Nanobody design against an LpdD-like chaperone-like domain

The site on this LpdD-like chaperone-like domain-containing protein from Eubacteriales posed a problem of mixed chemistry. Across its strands and a neighbouring helix, aromatic and aliphatic side chains lay among charged ones, so a binder had to cover greasy surface without depriving polar groups of partners. All structures and binding changes described here were computed from modelled interfaces, and none was measured.

Target sequence: MEWTVTLSFAKLKVQVNRLGQDYNIVLQGGDKPHIGCTVLSVPRPSLTGDGSISATSSTLNVTGHKDDILCRYLAEEVCRIKNAVTVCSGGFHTDGITEKQIKEVQQAVKKIGADLIEIREKEE

Starting nanobody (VHH): QVQLVESGGGLVQAGGSLRLSCAASGRTISTRFLGWFRQAPGKEREFVAVVSRTGVLTDYAHSVKGRFTISRDNAKNTVYLQMNSLKPEDTAVYYCAVLRSILSRTDYGYWGQGTQVTVSS

The predicted pose of the binder on its target:
């Protein structure tokens, strides 16, 4: 399933697939789509022992891109909430990106994370 | 339960614009993905557009890309479909529905009763 995110200066695309119980996420956008990183997150019981789930992540970078922050966020968020192995790959590139535009992308990725977590309403 | 009420349909000439609204009652829809579908006489119901609960994720049927825009206002429990450059082929009953799974456009529930859009040549 592919989704579009419209930013003020560019578009992001988010692809989400299930592999059995696991998740595969592709994040791409800007004027030069590419793979800047791949993040694998594996769920585990939290060391606090309270029944919560934490994520243990491994990151493979193609270059020293800040893109790994975006993919890591999505992989870890989905991994923790869904208690499932999650991969997020991709990158975002826009020539001459400003600090304000970087913050816009980061805020959008946070909302993407919130949207990828399915929450069913309870019936009355 | 959730009840969805579509409004804003009507008769419009080709090239014109309409804005559809889908208002929820009973429960908040701020946690749900919402979509628009349409059904022309003698045809199956078809996907038009969908928007995520935060509003950041969207998807559109190829036939409406660039002409239609989905948006939402969670404070008003309302989703909108802005329809521009309307064509006679857009003539249909338009329905609002709640998407149950982000992995499928076919897993939805809580349908509205629909609003008629008629585009004359």
């Amino acid at each position: 399933m592919e989704w579009t995110v419209t930013l003020s200066f560019a578009k992001l695309k988010v692809q989400v697939n299930r592999l059995g119980q696991d998740y595969n996420i592709v994040l791409q956008g800007g004027d030069k789509p590419h793979i800047g990183c791949t993040v694998l997150s594996v769920p585990r019981p939290s060391l606090t022992g309270d029944g919560s789930i934490s994520a243990t992540s491994s990151t493979l970078n193609v270059t020293g891109h800040k893109d790994d922050i975006l993919c890591r966020y999505l992989a870890e968020e989905v991994c923790r909430i869904k208690n499932a192995v999650t991969v997020c790959s991709g990158g975002f590139h826009t020539d001459g990106i400003t600090e304000k535009q970087i913050k816009e992308v980061q805020q959008a990725v946070k909302k993407i994370g919130a949207d990828l977590i399915e929450i069913r309403e309870k019936e009355e | 339960q959730v009840q969805l009420v579509e409004s804003g349909g009507g008769l419009v000439q080709a090239g014109g614009s309409l804005r559809l609204s889908c208002a929820a009652s009973g429960r908040t829809i701020s946690t749900r993905f919402l979509g628009w579908f349409r059904q022309a006489p003698g045809k199956e119901r078809e996907f038009v557009a969908v928007v995520s609960r935060t509003g950041v994720l969207t998807d559109y049927a190829h036939s409406v890309k660039g002409r239609f825009t989905i948006s939402r206002d969670n404070a008003k429990n309302t989703v909108y479909l802005q329809m521009n450059s309307l064509k006679p082929e857009d003539t249909a009953v338009y329905y609002c529905a709640v998407l149950r799974s982000i992995l499928s456009r076919t897993d939805y529930g809580y349908w509205g009763q629909g609003t008629q859009v008629t585009v004359s040549s």

Residues were numbered sequentially along each chain, without an antibody numbering scheme. In the starting model, the binder's CDR2 reached from the target's first strand to the helix bearing Asp115, CDR1 touched Trp3, Asp115 and the acidic tail, and CDR3 lay against both strands and helix. A script chose the edits, all in the binder, and each variant was compared with the current lead, initially the starting design.

The first variant changed Leu99 to Lys and Ile102 to Leu, both in CDR3. Leu99 had rested against the target's Trp3, while Ile102 touched Leu116 and hydrogen-bonded through its backbone to Glu118. The variant was a keeper, predicted to bind better, and became the current lead. Lys99 still met Trp3, as lysine's long carbon stem allows. Leu102 kept the old contacts and added side-chain contact with Trp3 and Glu118, and the binder's Leu103 reached the target's Met1. A closer CDR3 fit may have helped, but neither edit could be credited alone.

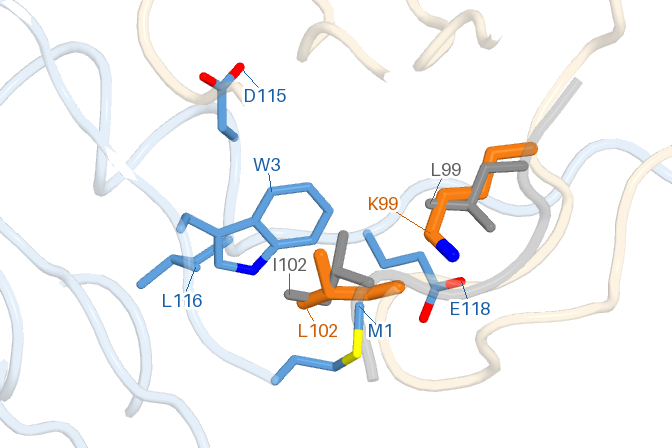
Leu99 to Lys and Ile102 to Leu near the target's Trp3, Leu116 and Glu118, with old side chains gray, new ones orange and target residues blue. In every panel, a dashed line is a polar contact in that particular model; the text counts only contacts that most of the models share.

Leu103 to Phe altered a CDR3 residue that lay against the target's Met1, Val16 and Arg18. Grafting it onto the current lead improved the predicted grip, and the edit was carried forward. Phe103 gave up Met1, kept Val16 and Arg18, and gained Tyr23. The broad, flat ring probably covered this strand surface more fully, with arginine and tyrosine both good neighbours for an aromatic group.

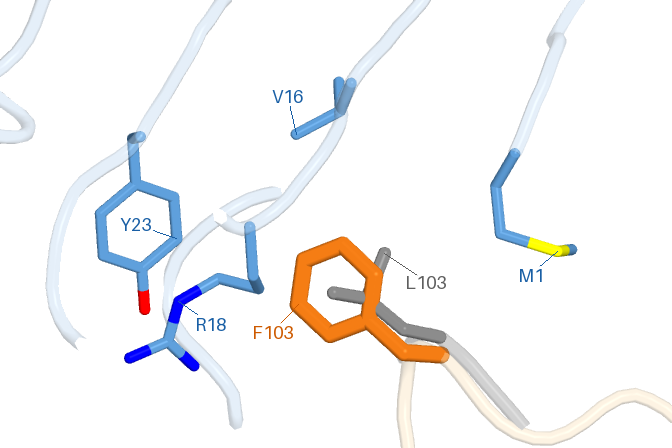
Leu103 to Phe beside the target's Met1, Val16, Arg18 and Tyr23.

Thr54 to Pro replaced a CDR2 residue that touched the target's Lys111 and Asp115 and hydrogen-bonded to Asp115 through both side chain and backbone. The edit sharply weakened predicted affinity and was discarded. The variant could not be placed reliably on the target. Proline has neither a hydroxyl nor a backbone NH, so it probably left the carboxylate short of donors, and it may also have distorted the loop.

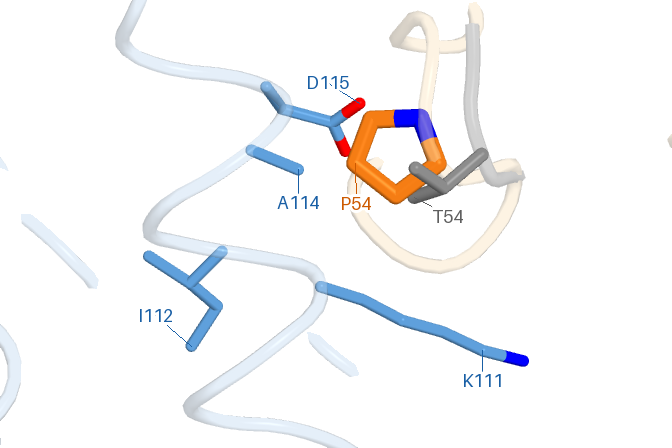
Thr54 to Pro, laid onto the earlier pose, near the target's Lys111 and Asp115.

Thr31 to Tyr enlarged a CDR1 residue that had no consistent contact with the target. The variant was expected to leave the binder about as able to bind, and the current lead stood. Tyr31 found no lasting partner either, so the added ring apparently had nothing to cover.

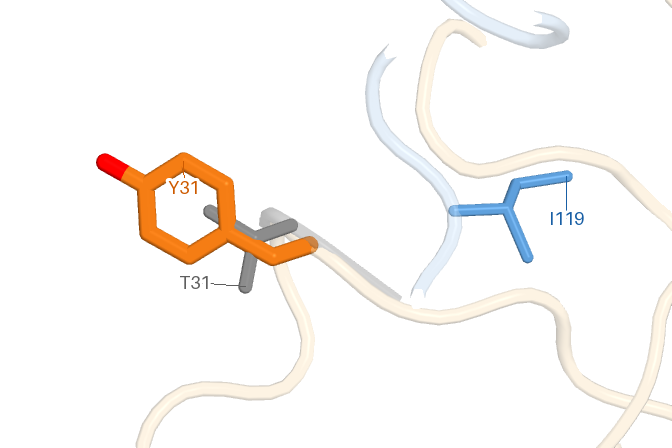
Thr31 to Tyr, shown with the target's Ile119.

Phe33 to Val in CDR1 came with Leu57 to Phe in CDR2. Both original residues sat against the target's Trp3 and Asp115. This variant was dropped, with much worse predicted binding. No dependable binding geometry emerged. Valine may have left a gap beside the tryptophan, or the new phenylalanine may have crowded it, and the pair did not distinguish these possibilities.

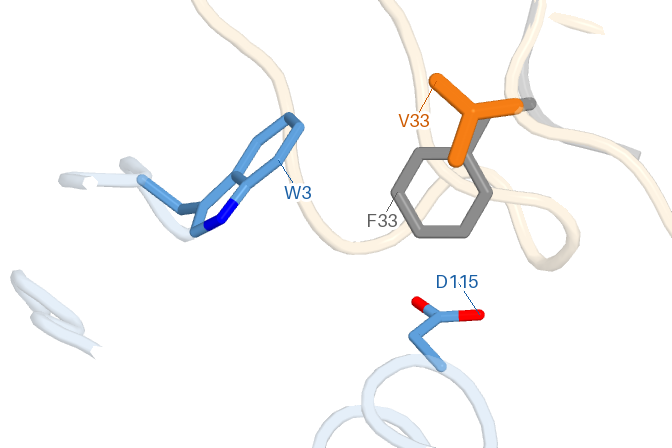
Phe33 to Val, overlaid on the earlier pose, with the target's Trp3 and Asp115.

Phe103 to Ala removed the ring that touched the target's Val16, Arg18 and Tyr23. The edit loosened the modelled grip and was not kept. Ala103 made no stable contact, and the binder's Leu102 also lost the target's Leu116. A methyl group was presumably too short to reach the strands, and the ring may have been steadying its neighbour as well.

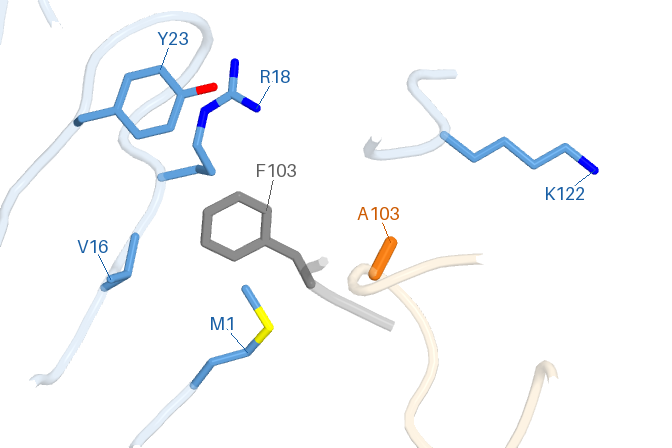
Phe103 to Ala opposite the target's Val16, Arg18 and Tyr23.

Arg53 to Thr in CDR2 was paired with Leu102 to Asn. Arg53 had touched the target's Ala114 and hydrogen-bonded to its backbone, and Leu102 in the current lead leaned on Leu116. Predicted affinity fell steeply, and both edits were set aside. Thr53 made a backbone hydrogen bond to Asp115, and Asn102 touched Glu118 instead of Leu116. The binder's Val50 also lost Trp3, and its Val56 lost Ala108. A polar amide is a poor partner for leucine, which may have unsettled the wider interface, though the edits were not separated.

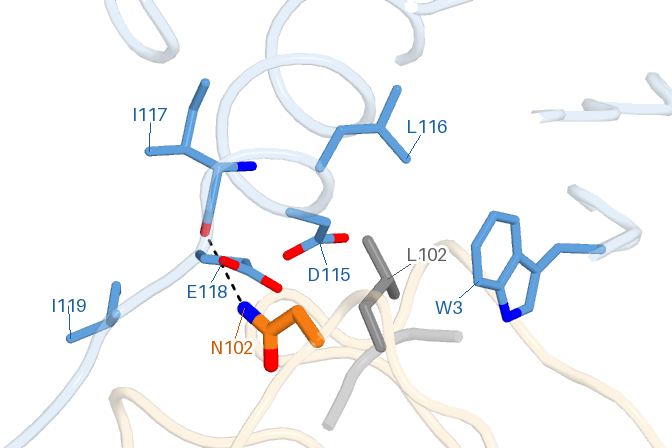
Leu102 to Asn near the target's Trp3, Leu116 and Glu118.

Thr54 to Ile and Phe103 to Tyr altered the threonine bonded to the target's Asp115 and the ring lying on Val16, Arg18 and Tyr23. The variant was expected to leave the binder far less able to bind and was rejected. Its position on the target was uncertain. Isoleucine, like proline, lacks the hydroxyl that served Asp115, which offered one explanation. Tyrosine's added hydroxyl could also have fitted poorly, but it was not tested alone.

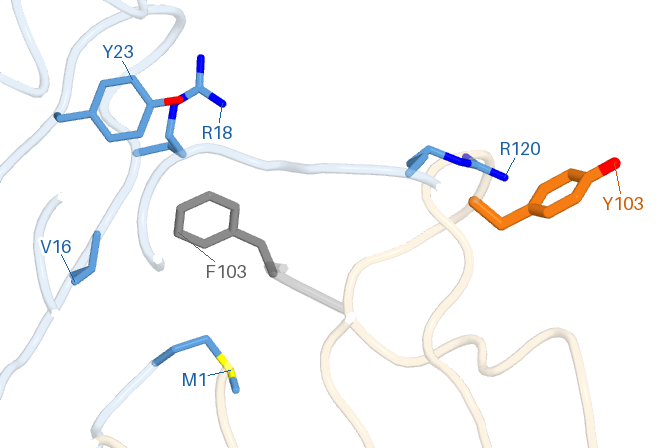
Phe103 to Tyr, placed on the earlier pose, with the target's Val16, Arg18 and Tyr23.

Leu57 to Arg and Thr58 to Phe changed adjacent CDR2 residues. Leu57 touched the target's Trp3 and Asp115, while Thr58 hydrogen-bonded to the backbone of Thr4 through its own backbone and its hydroxyl. The variant was dropped, as it was predicted to bind far worse. The model found no convincing placement for it. Arginine brought charge and length to a largely nonpolar contact, and phenylalanine removed the hydroxyl at the strand's edge, so either could have been responsible.

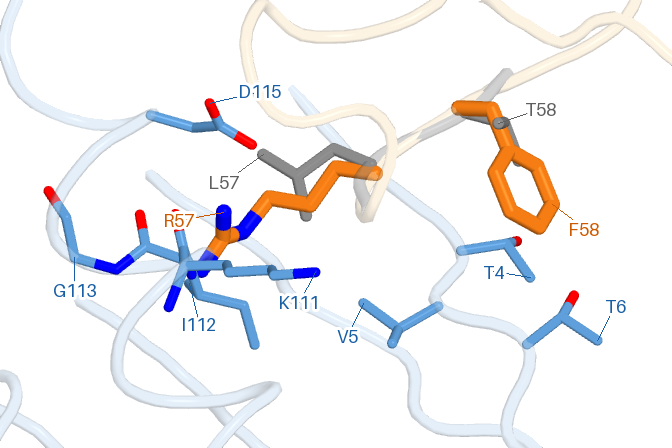
Leu57 to Arg and Thr58 to Phe, superimposed on the earlier pose, near the target's Thr4, Val5, Ile112 and Asp115.

Ser101 to Asp added a negative charge at a CDR3 position with no regular target contact. Grafting it onto the current lead left the predicted grip essentially unchanged, and it was not adopted. Asp101 likewise stayed unengaged, probably keeping its charge in water.

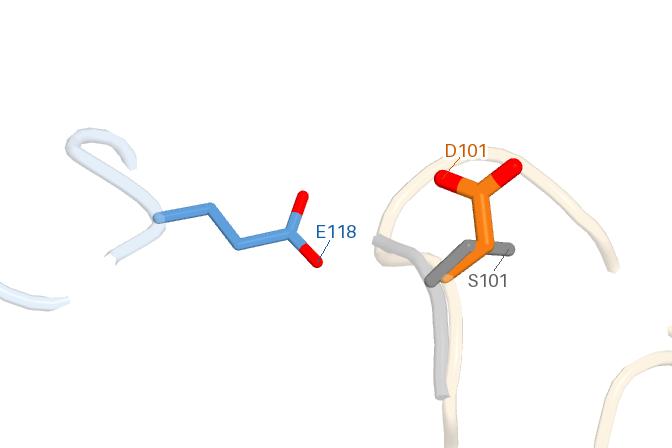
Ser101 to Asp, shown with the target's Glu118.

Phe33 to Arg accompanied Ser101 to Gly. Phe33 lay against the target's Trp3 and Asp115, whereas Ser101 had no steady partner. The pair greatly weakened computed affinity and was discarded. No trustworthy arrangement of the complex resulted. Since position 101 had tolerated aspartate, loss of the ring beside Trp3 seemed the likelier cause, although glycine could have made CDR3 too flexible.

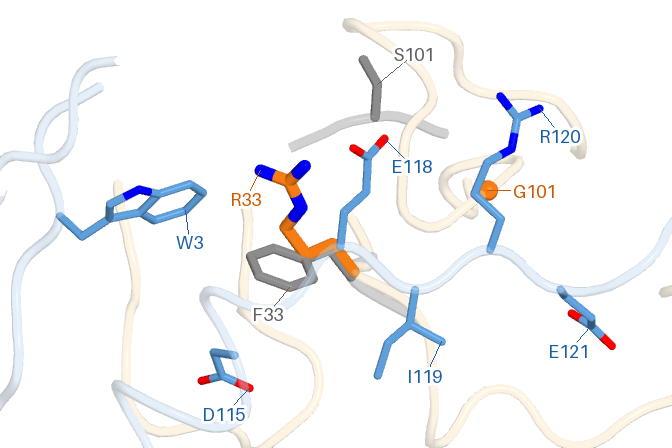
Phe33 to Arg and Ser101 to Gly, laid onto the earlier pose, with the target's Trp3, Asp115 and Glu118.

Arg27 to Lys in CDR1 was combined with Asp59 to Lys in CDR2. Arg27 only grazed the target's Glu121 and Lys122, and Asp59 touched Trp3. The variant was expected to leave the binder less able to bind, so the current lead stayed. Lys27 had no persistent contact, Lys59 still touched Trp3, and the binder's Arg105 lost the target's Met1. The charge reversal at position 59 may have disturbed its surroundings, but the contacts did not settle the cause.

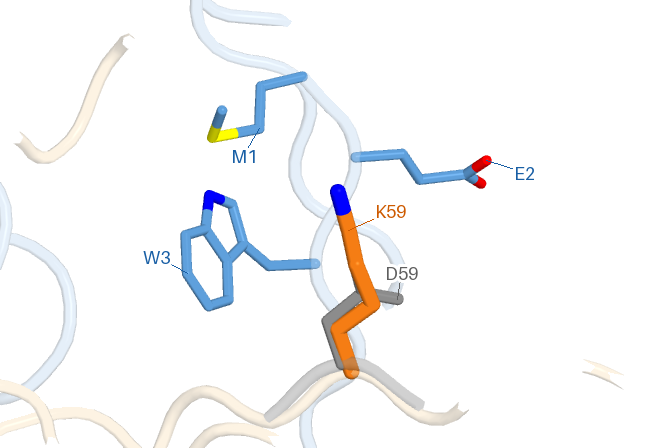
Asp59 to Lys beside the target's Met1, Glu2 and Trp3.

Arg105 to Lys exchanged one basic residue for another where CDR3 met the target's Met1. The prediction was no real gain and no real loss, and arginine was retained. Lys105 kept the Met1 contact, suggesting that either long side chain served. Salt bridges appeared from the binder's Arg32 to the target's Glu123 and from its Arg53 to Glu118, without an evident benefit.

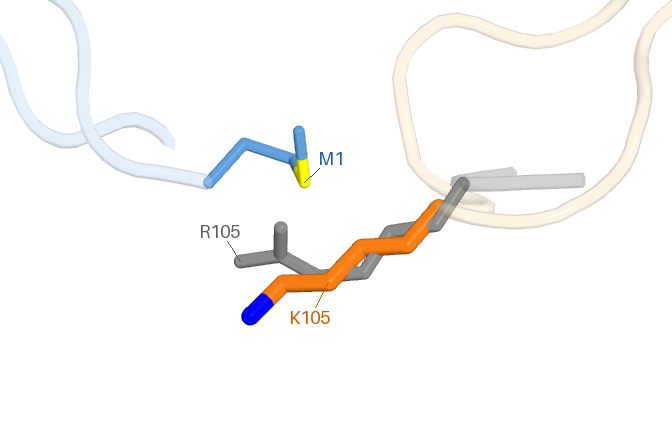
Arg105 to Lys next to the target's Met1.

Arg53 to Ala trimmed away the side chain that touched the target's Ala114 and bonded to its backbone. This left the modelled grip about the same, and the current lead was unchanged. Ala53 made a backbone hydrogen bond to Asp115, as Thr53 had. The arginine therefore looked dispensable, which shifted suspicion for the earlier paired loss toward Asn102 without excluding a penalty specific to threonine.

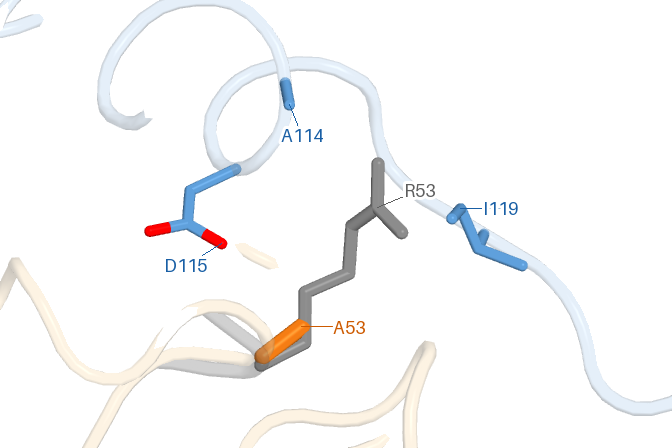
Arg53 to Ala near the target's Ala114 and Asp115.

Arg53 to Lys and Phe103 to Pro changed the binder's contacts with Ala114 on the target's helix and with Val16, Arg18 and Tyr23 on its strands. Predicted affinity was far weaker, and neither edit was kept. Lys53 touched Asp115, Pro103 merely brushed Met1, and the binder's Arg105 lost Met1. Given the separate alanine results at these positions, the missing ring and proline's constraint on the backbone were the more probable causes.

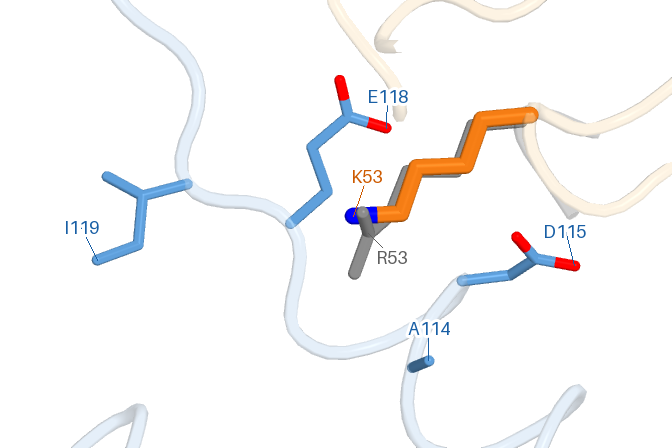
Arg53 to Lys with the target's Ala114, Asp115 and Glu118.

Asp59 to Phe came with Leu102 to Ile, at positions touching the target's Trp3 and Leu116 respectively. The variant was expected to leave the binder much less able to bind and was rejected. Its binding geometry could not be assigned with confidence. Isoleucine had been accommodated in the starting design, so crowding by Phe59 near Trp3 was plausible, though reversing the edit at position 102 may have contributed.

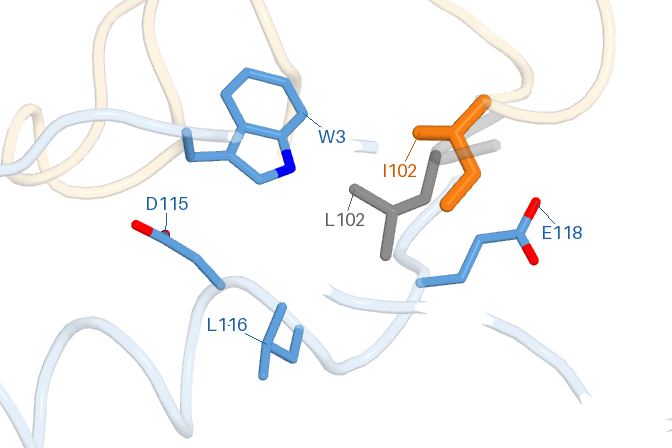
Leu102 to Ile, overlaid on the earlier pose, with the target's Trp3, Leu116 and Glu118.

The best design overall carried Leu99 to Lys, Ile102 to Leu and Leu103 to Phe. It was predicted to bind far better than the starting nanobody, with a confidently modelled interface.

Final sequence: QVQLVESGGGLVQAGGSLRLSCAASGRTISTRFLGWFRQAPGKEREFVAVVSRTGVLTDYAHSVKGRFTISRDNAKNTVYLQMNSLKPEDTAVYYCAVKRSLFSRTDYGYWGQGTQVTVSS

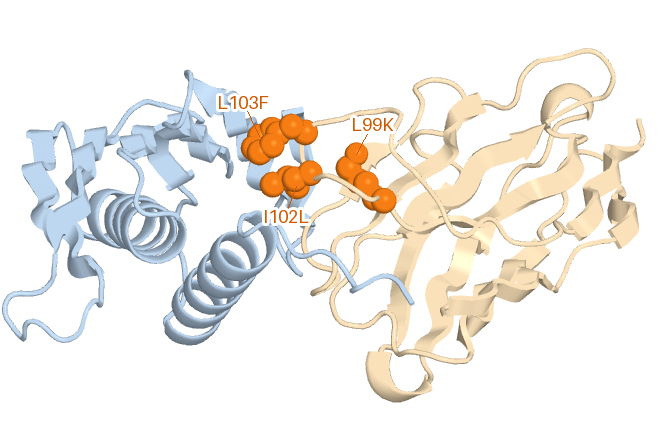
The final complex, with the target pale blue, the binder pale orange and side chains that differ from the start as orange spheres.

The predictions favored a binder that surrounded the target's Trp3, supplied hydrogen-bond donors to Asp115 and covered the patch formed by Val16, Arg18 and Tyr23. The clearest preferences, from single edits, were for phenylalanine at binder position 103 over leucine or alanine, and for threonine over proline at 54, where Thr54 joined Ser52 in bonding to Asp115. Paired edits supported, less directly, keeping Phe33, Leu57 and Asp59 around Trp3, the hydroxyl of Thr58 at the strand's edge, and leucine at 102 against Leu116. Lys99 beside Trp3 and Val56 between strand and helix also belonged to this interface, though their separate contributions were unknown.

Binder positions 31, 53, 101 and 105 each tolerated a substitution without predicted gain. The models argued against shrinking the ring at 103 or removing the donors at 54 and, more tentatively, against a polar residue at 102 or large changes in size or charge at 33, 57 and 59.